# Minibinder mutations against a Bacillales helix-turn-helix protein

The target was a helix-turn-helix domain-containing protein from Bacillales, possibly a single domain of it.

Target sequence: MDKEFKLASQLLLLLDSEQRWFTLGEVEKSLHISDKTIRKLVEEIYRQLPATMTIDVSRGKGIFLQRDGRSTTVSEVLSSMFRQTIFYRFMHLLFINGQPYSMEELAEAMFMSTSSLKKLITQLNNHDLKPYKLRITYSTPAVKGNELNIRYFYWKLFGDAYEYT

Starting binder sequence: MEKVFKAVLKALKGKNKELAKKVVKKLKENLGDDEDKNLEEIAKAFVKAAKEIYEELPEEDKKEFKAIKKEAFDVMGYVYTKEVLEKRKKQ

Predicted starting complex, target first:
């Protein structure tokens, strides 16, 4: 799964845990990330916030996640961000395809080089898919393994993609 | 899908019988009788049902509902997958 999404989700959940300013020091200590990384993550989250939410940054006060009432949830923002990850987009592409496609065809659909897509597949096989005893083949990429595990993997994937509240 | 709905209801009755019934009712409404839905469509229908119930709940019940929703989702995925695999063994 995309490292940037993992960090952004951790930051958003921290800011949502209390309705107050969090100092930059608190955020740096809690997430073990630099001020530069925090600023990058805030900018990325800001671009994806609905109109009912905003992030305020103050040099002296830190970071504050503001929201309009209780109707807007962080879960909706996280699900939207998750659906935009390279991880989700590729796994979803493999789910909707009825026929095996070539590495080149998949790379084209992902707007990636074949070299980059091979690296992604290797990362998925070593990390995200390994707990499920699943792997993606390289010649005609497809998810291989026990069907119960394939279905369970996708059930959890879609839970993250569409979860509210 | 009827077996799936019964299993979800059974798993949740011990925690909150009324919420469990609401979840199952909304799931039936959103999924209908269509047996051909794929995993993505079923997950979307679950999330839609959960959102509708959450919006109707008093604020005091929303925390408990979040926990019940998570368990119901996990049970549904497990039971649905087992039903699909059992049907394939018979074919």
């Amino acid at each position: 799964m995309d490292k940037e999404f993992k960090l952004a989700s951790q930051l958003l959940l921290l800011l949502d845990s209390e309705q107050r300013w969090f100092t930059l020091g608190e955020v740096e200590k809690s997430l073990h990330i630099s001020d530069k990384t925090i600023r990058k993550l805030v900018e990325e989250i800001y671009r994806q916030l609905p109109a009912t939410m905003t992030i305020d940054v103050s040099r002296g006060k830190g970071i504050f996640l503001q929201r309009d009432g209780r109707s807007t949830t962080v879960s909706e923002v996280l699900s939207s961000m998750f659906r935009q990850t390279i991880f989700y987009r590729f796994m979803h592409l493999l789910f909707i395809n009825g026929q095996p496609y070539s590495m080149e065809e998949l790379a084209e659909a992902m707007f990636m080089s074949t070299s980059s897509l091979k690296k992604l597949i290797t990362q998925l096989n070593n990390h995200d898919l390994k707990p499920y005893k699943l792997r993606i083949t390289y010649s005609t990429p497809a998810v291989k393994g026990n069907e119960l595990n394939i279905r369970y993997f996708y059930w959890k994937l879609f839970g993250d993609a569409y979860e509210y509240t | 899908m009827e077996k799936v709905f019964k299993a979800v209801l059974k798993a949740l009755k011990g925690k909150n019988k009324e919420l469990a019934k609401k979840v199952v009712k909304k799931l039936k409404e959103n999924l209908g009788d269509d047996e051909d839905k794929n995993l993505e469509e079923i997950a979307k229908a679950f999330v839609k049902a959960a959102k509708e119930i959450y919006e109707e709940l008093p604020e005091e019940d929303k925390k408990e509902f979040k926990a019940i929703k998570k368990e119901a989702f996990d049970v549904m995925g497990y039971v649905y997958t087992k039903e699909v695999l059992e049907k394939r063994k018979k074919q």

All structures and binding effects described here were predicted, and none was measured.

## Step 1: E40R/D74S

E40R/D74S underperformed the starting design in silico by a wide margin and was dropped. Binder E40, in helix 3, had hydrogen-bonded to target H92 and Y162 while lying against F95, F158 and Y162. Arginine retained only H92 and F158. In helix 4, serine gave up the salt bridge from binder D74 to target K156. Removing either carboxylate could have contributed.

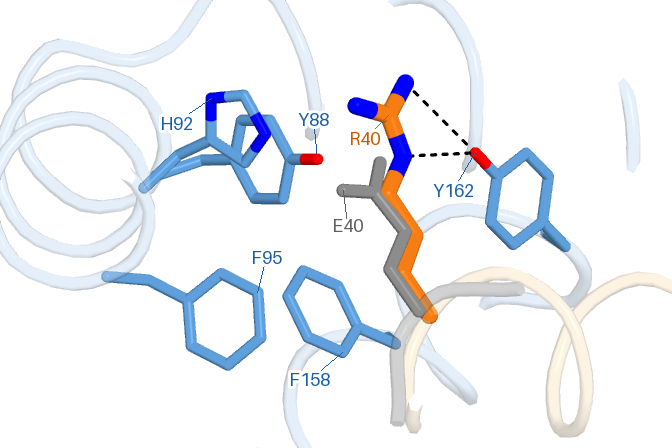
E40R beside target H92, F95, F158 and Y162, with the old side chain gray, the new one orange and target residues blue. Throughout, dashed lines are the polar contacts of just the one model drawn; the text follows the consensus of the predictions, so the two can differ.

## Step 2: A43P/Y54L

A43P/Y54L was computed to be unfavorable, leaving the starting design as the running best. Like the alanine before it, binder P43 rested against target W155 and F158, and position 54 had no lasting target contact in either form. Proline lacks the backbone NH that a helix needs, so it may have strained helix 3.

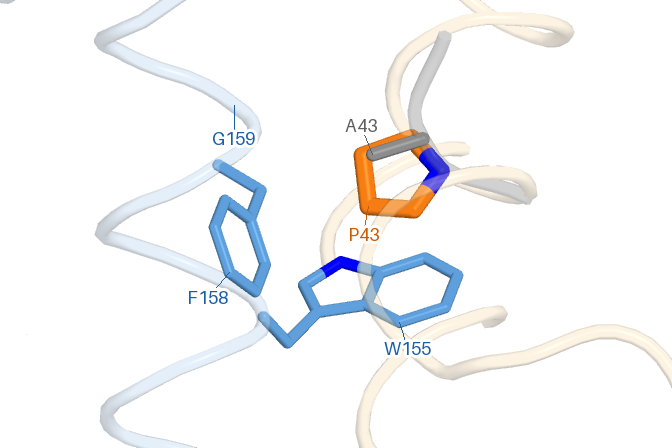
A43P with target W155, F158 and G159.

## Step 3: I42V/M76F

I42V/M76F outperformed the starting design in silico and became the running best. Both binder positions, in helices 3 and 4 respectively, touched target W155 before and after. A smaller aliphatic group paired with a rigid aromatic ring may have fitted the indole better, although their contributions could not be separated. Farther along helix 4, L85 replaced V84 against target R151.

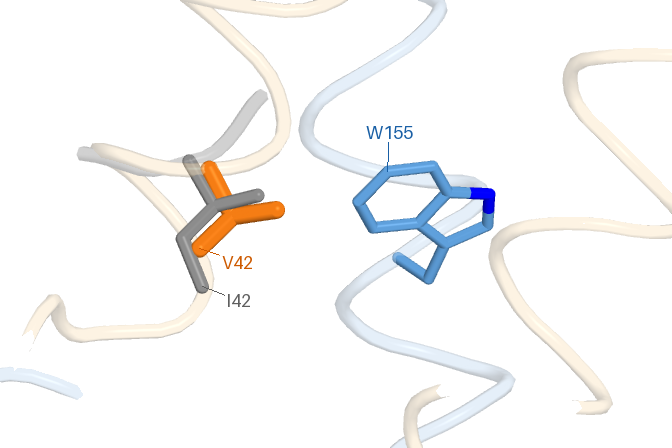
I42V next to target W155.

## Step 4: L39Y/E40W

L39Y/E40W was computed to be strongly unfavorable and was discarded. Binder L39, in helix 3, had nestled against target R151, Y154 and W155, beside the hydrogen bonds of E40. The variant could not be placed reliably on the target, so its contacts were unknown. Adjacent large rings may have been too bulky here.

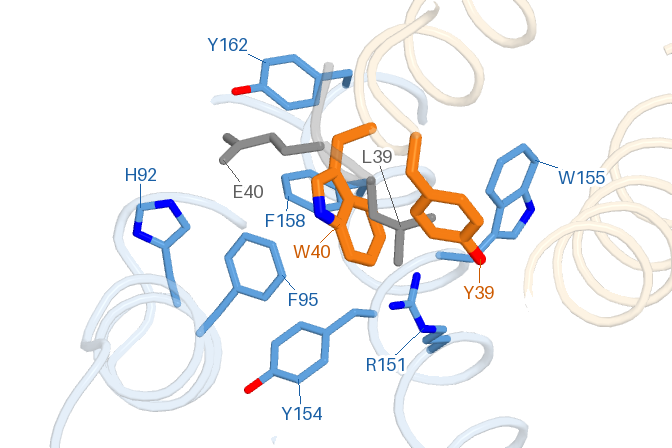
L39Y and E40W with target H92, R151, Y154, W155 and Y162.

## Step 5: K51T/F76H

K51T/F76H badly underperformed the running best in silico and was not kept. Its binding mode was uncertain. Threonine could not reproduce the salt bridge from binder K51, in helix 3, to target E76, and histidine offered target W155 a smaller, more polar ring than binder F76 had. Either might have mattered.

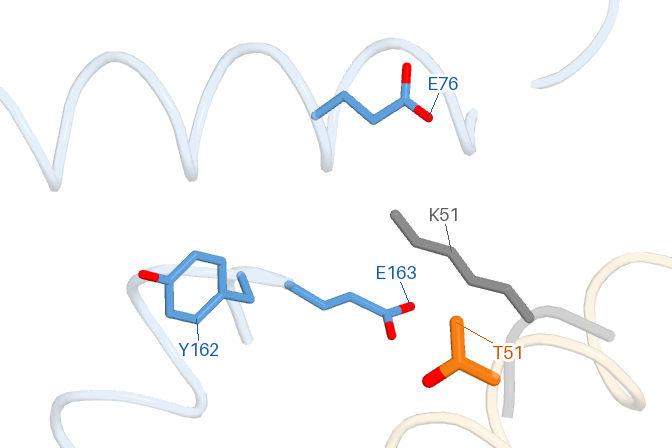
K51T, laid onto the earlier design's pose, near target E76, Y162 and E163.

## Step 6: L39M/E40K

L39M/E40K proved unfavorable in the calculation and was set aside. Binder M39 preserved the leucine's contacts with target R151, Y154 and W155. Binder K40 still hydrogen-bonded to target H92 but merely leaned on Y162. Lysine cannot accept a hydrogen bond from a tyrosine hydroxyl as glutamate can, which may explain part of the loss.

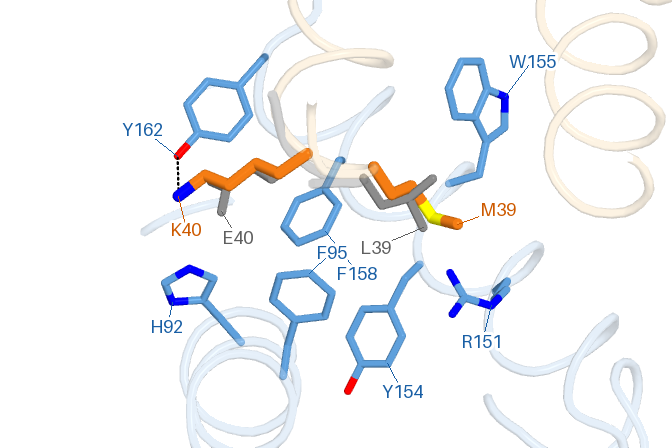
L39M and E40K among target H92, R151, W155, F158 and Y162.

## Step 7: E40T/L85H

In silico, E40T/L85H underperformed severely and went no further. The short binder T40 touched target Y162 but made neither of the glutamate's hydrogen bonds. In helix 4, binder L85 had covered target E147, L148 and R151, whereas histidine met only E147. Both ends of the interface thus lost contact, a plausible cause.

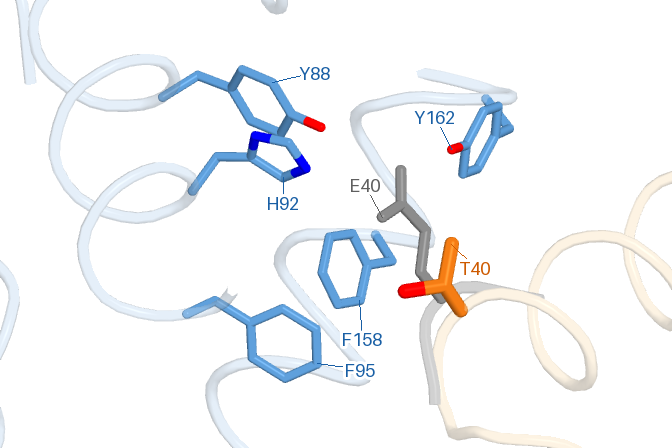
E40T with target H92, F158 and Y162.

## Step 8: V47R/G77K

V47R/G77K was rejected after being computed to be highly unfavorable. Binder V47, in helix 3, had sat against target Y162 and E163, while G77, in helix 4, had grazed target Y152 and W155. No dependable complex emerged for the variant. Long, charged side chains may have found too little room at these sites.

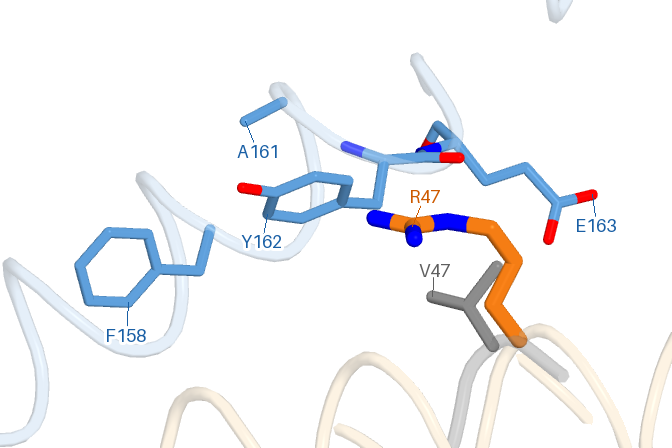
V47R, laid onto the earlier design's pose, near target F158, Y162 and E163.

## Step 9: E40W/R88M

E40W/R88M underperformed greatly in silico, and the running best stood. Binder W40 lay against target F158 and Y162 without hydrogen bonds to H92 or Y162. In helix 4, methionine removed the positive charge that binder R88 had held near target R151, and scarcely touched that residue. Any relief from repulsion was apparently outweighed.

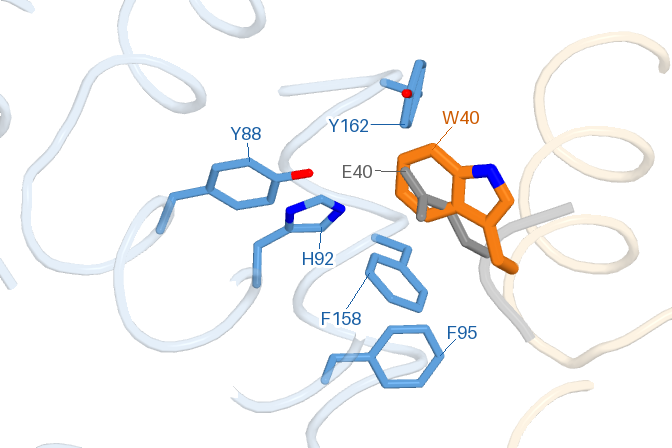
E40W beside target H92, F158 and Y162.

## Step 10: E40D/K82R

The computed effect of E40D/K82R was strongly unfavorable, so neither mutation was kept. Binder D40 preserved the negative charge and the hydrogen bond to target Y162 but lost H92, probably because it is a methylene shorter. In helix 4, binder K82 had rested on target L148, which arginine only brushed. Charge alone may not suffice at position 40, though K82R could share the blame.

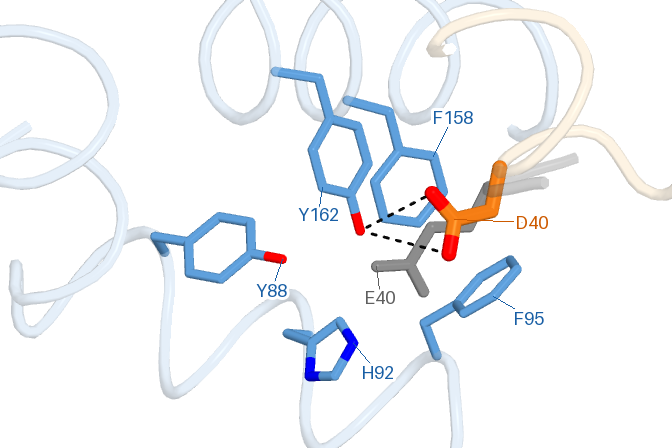
E40D with target H92, F158 and Y162.

## Step 11: L39E/E59R

L39E/E59R underperformed in silico and was abandoned. Binder E39 formed a salt bridge with target R151 and touched F158, but gave up the leucine's packing against Y154 and W155. Binder position 59, in helix 4, had no sustained target contact either way. The ion pair seemingly failed to repay the lost hydrophobic contact.

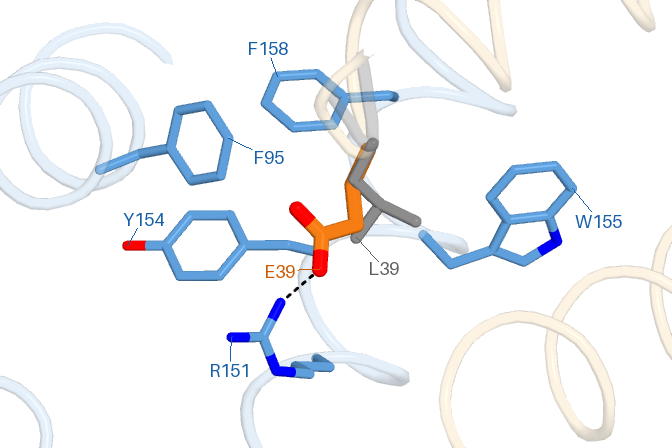
L39E near target R151, Y154, W155 and F158.

## Step 12: F46W/Y54T

F46W/Y54T was computed to be roughly neutral and was not adopted. Binder F46, in helix 3, had packed against target W155, which the larger tryptophan only skimmed. Position 54 still made no regular target contact, while binder loop residue N38 gained one with target F95. The extra ring area brought no evident benefit.

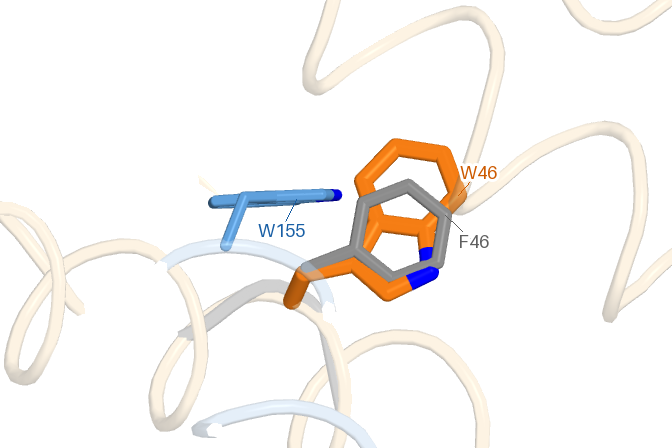
F46W next to target W155.

## Step 13: F76Y/G77A

By a large margin, F76Y/G77A underperformed in silico, and it was dropped. Binder Y76 still met target W155, and A77 pressed against target Y152 and W155 where glycine had hardly touched them. The contacts did not explain the loss. The added methyl may have crowded the helix, or the added hydroxyl may have been costly to bury.

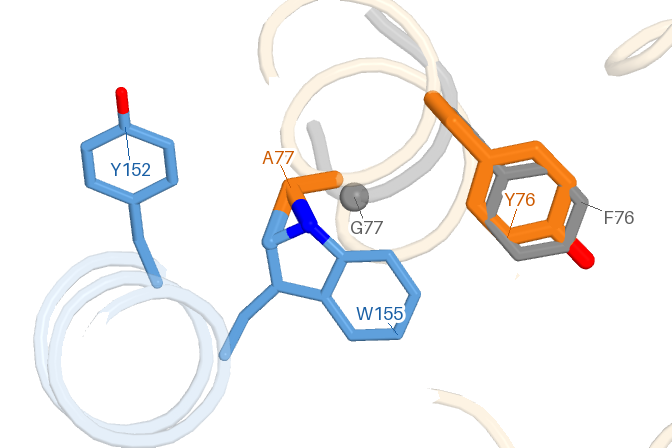
F76Y and G77A with target Y152 and W155.

## Step 14: E40M/R88M

E40M/R88M was computed to be unfavorable and was not retained. Binder M40 spread across target F95, F158 and Y162 without the glutamate's hydrogen bonds, and binder M88 again had little contact with target R151. This variant differed from that of step 9 only at position 40 and lost less ground, suggesting that a flexible chain fitted there better than a bulky indole.

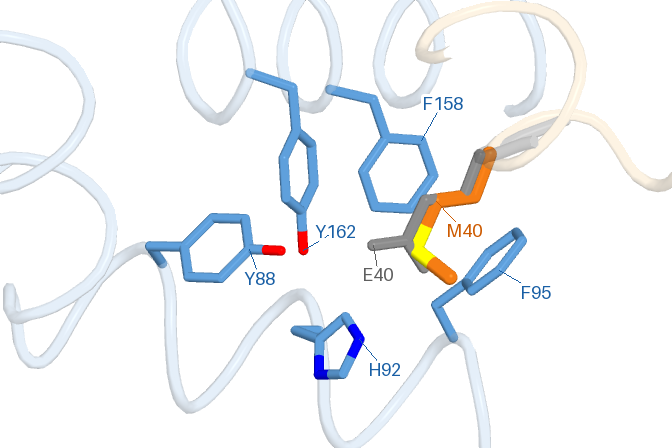
E40M among target H92, F95, F158 and Y162.

## Step 15: V23F/K26R

V23F/K26R outperformed the running best in silico and took its place. Both positions lay in binder helix 2 and had no persistent target contact before or after. Elsewhere, binder K70 no longer sat near the like-charged target K156. Any benefit was presumably indirect, perhaps through the packing of the binder's own helices.

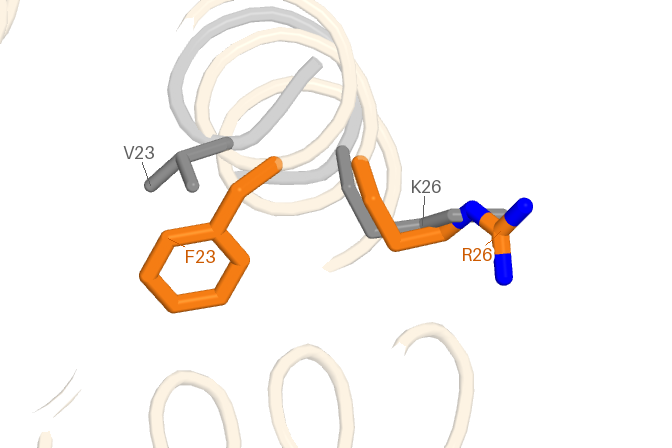
V23F and K26R, with no target residue close enough to be drawn.

## Step 16: E40L/V42G

E40L/V42G came out computationally unfavorable and was discarded. Binder L40 kept the packing against target F158 and Y162 but could not hydrogen-bond. Glycine at 42 nearly lost touch with target W155, and binder L39 traded target Y154 and W155 for F95 and F158. Both the missing polar anchor and the thinner cover on W155 could have contributed.

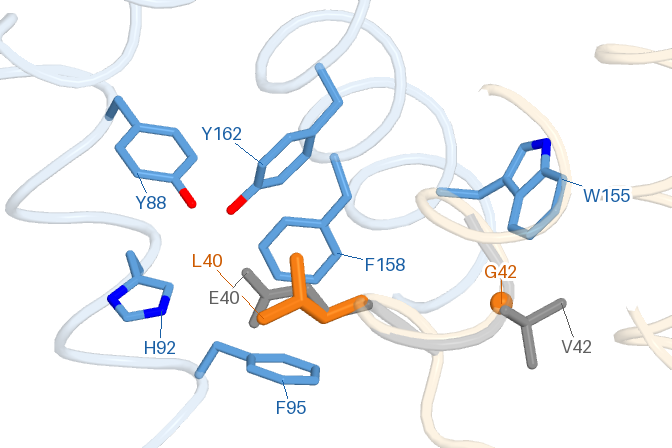
E40L and V42G with target H92, W155, F158 and Y162.

## Step 17: E40Y/A43G

E40Y/A43G heavily underperformed the running best in silico and was rejected. Binder Y40 held no stable target contact, and G43 only grazed target W155 where alanine had fitted against W155 and F158. Binder K44 also left target Y162. A new hydrogen bond from binder K69 to the backbone of target T165 apparently could not offset this loosening of helix 3.

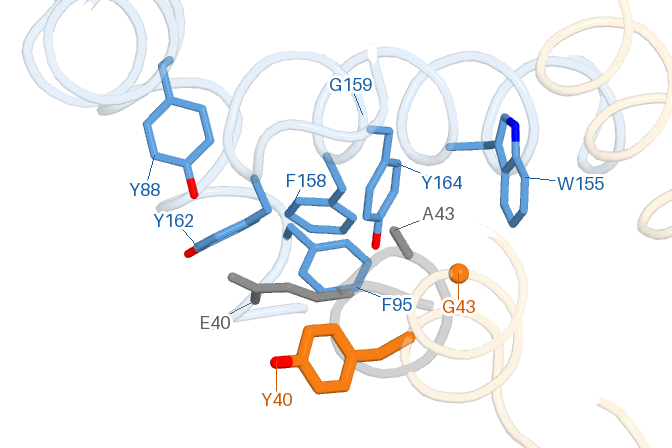
E40Y and A43G near target W155, F158 and Y162.

## Step 18: V79I/T81I

V79I/T81I was computed to be favorable and was carried forward. In binder helix 4, I81 kept the threonine's contacts with target L148 and R151 and also reached Y152. Position 79 had no consistent target contact in either form. Exchanging a hydroxyl for a larger nonpolar group plausibly suited this patch, though V79I may have helped within the binder.

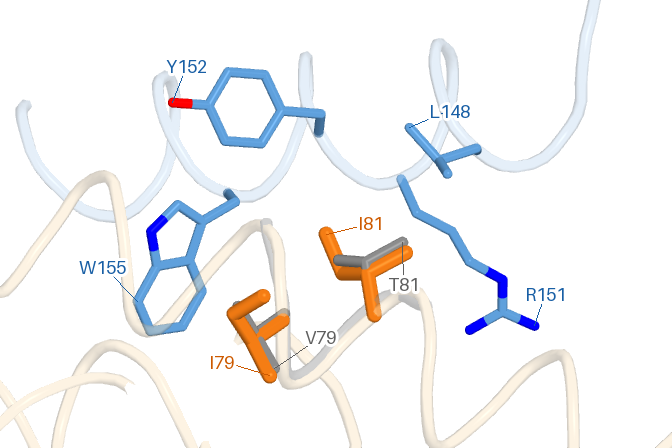
V79I and T81I with target L148, R151, Y152 and W155.

## The resulting design

The best design overall carried V23F/K26R/I42V/M76F/V79I/T81I. It far outperformed the starting design in silico, and its interface was predicted with confidence.

Final binder sequence: MEKVFKAVLKALKGKNKELAKKFVKRLKENLGDDEDKNLEEVAKAFVKAAKEIYEELPEEDKKEFKAIKKEAFDVFGYIYIKEVLEKRKKQ

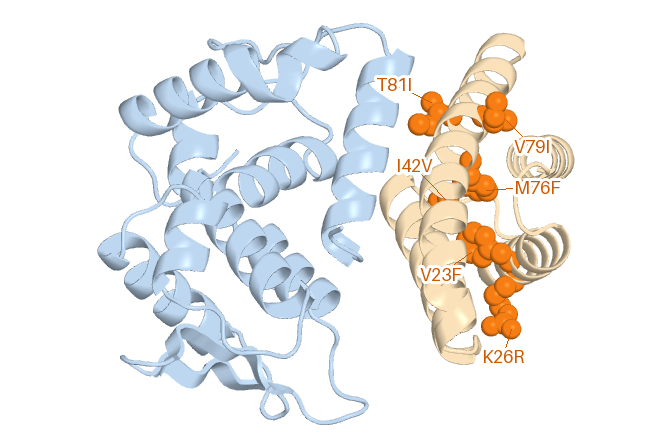
The final complex, with the target pale blue, the binder pale orange and side chains that differ from the start as orange spheres.

## What the predictions favor

The predictions favored a nonpolar enclosure for target W155, built from binder L39, V42, A43, F46, F73 and F76, with F73 adding a backbone hydrogen bond. Small residues appeared to suit the tight spots: alanine at 43, glycine at 77, and valine at 47 against target Y162 and E163. Aliphatic I81 and L85 covered the patch around target L148 and R151.

At binder position 40, the predictions favored glutamate, the only residue tried that hydrogen-bonded to both target H92 and Y162. Every variant replacing it fared worse, although each carried a second mutation. The final model also paired binder D74 with target K156, binder K69 with target E163, and binder K51 with the backbone of target Y162.

With the same caution about paired mutations, the predictions argued against proline or glycine within helix 3, charge at 39 or 47, more polar rings at 76, histidine at 85, and any enlargement of G77.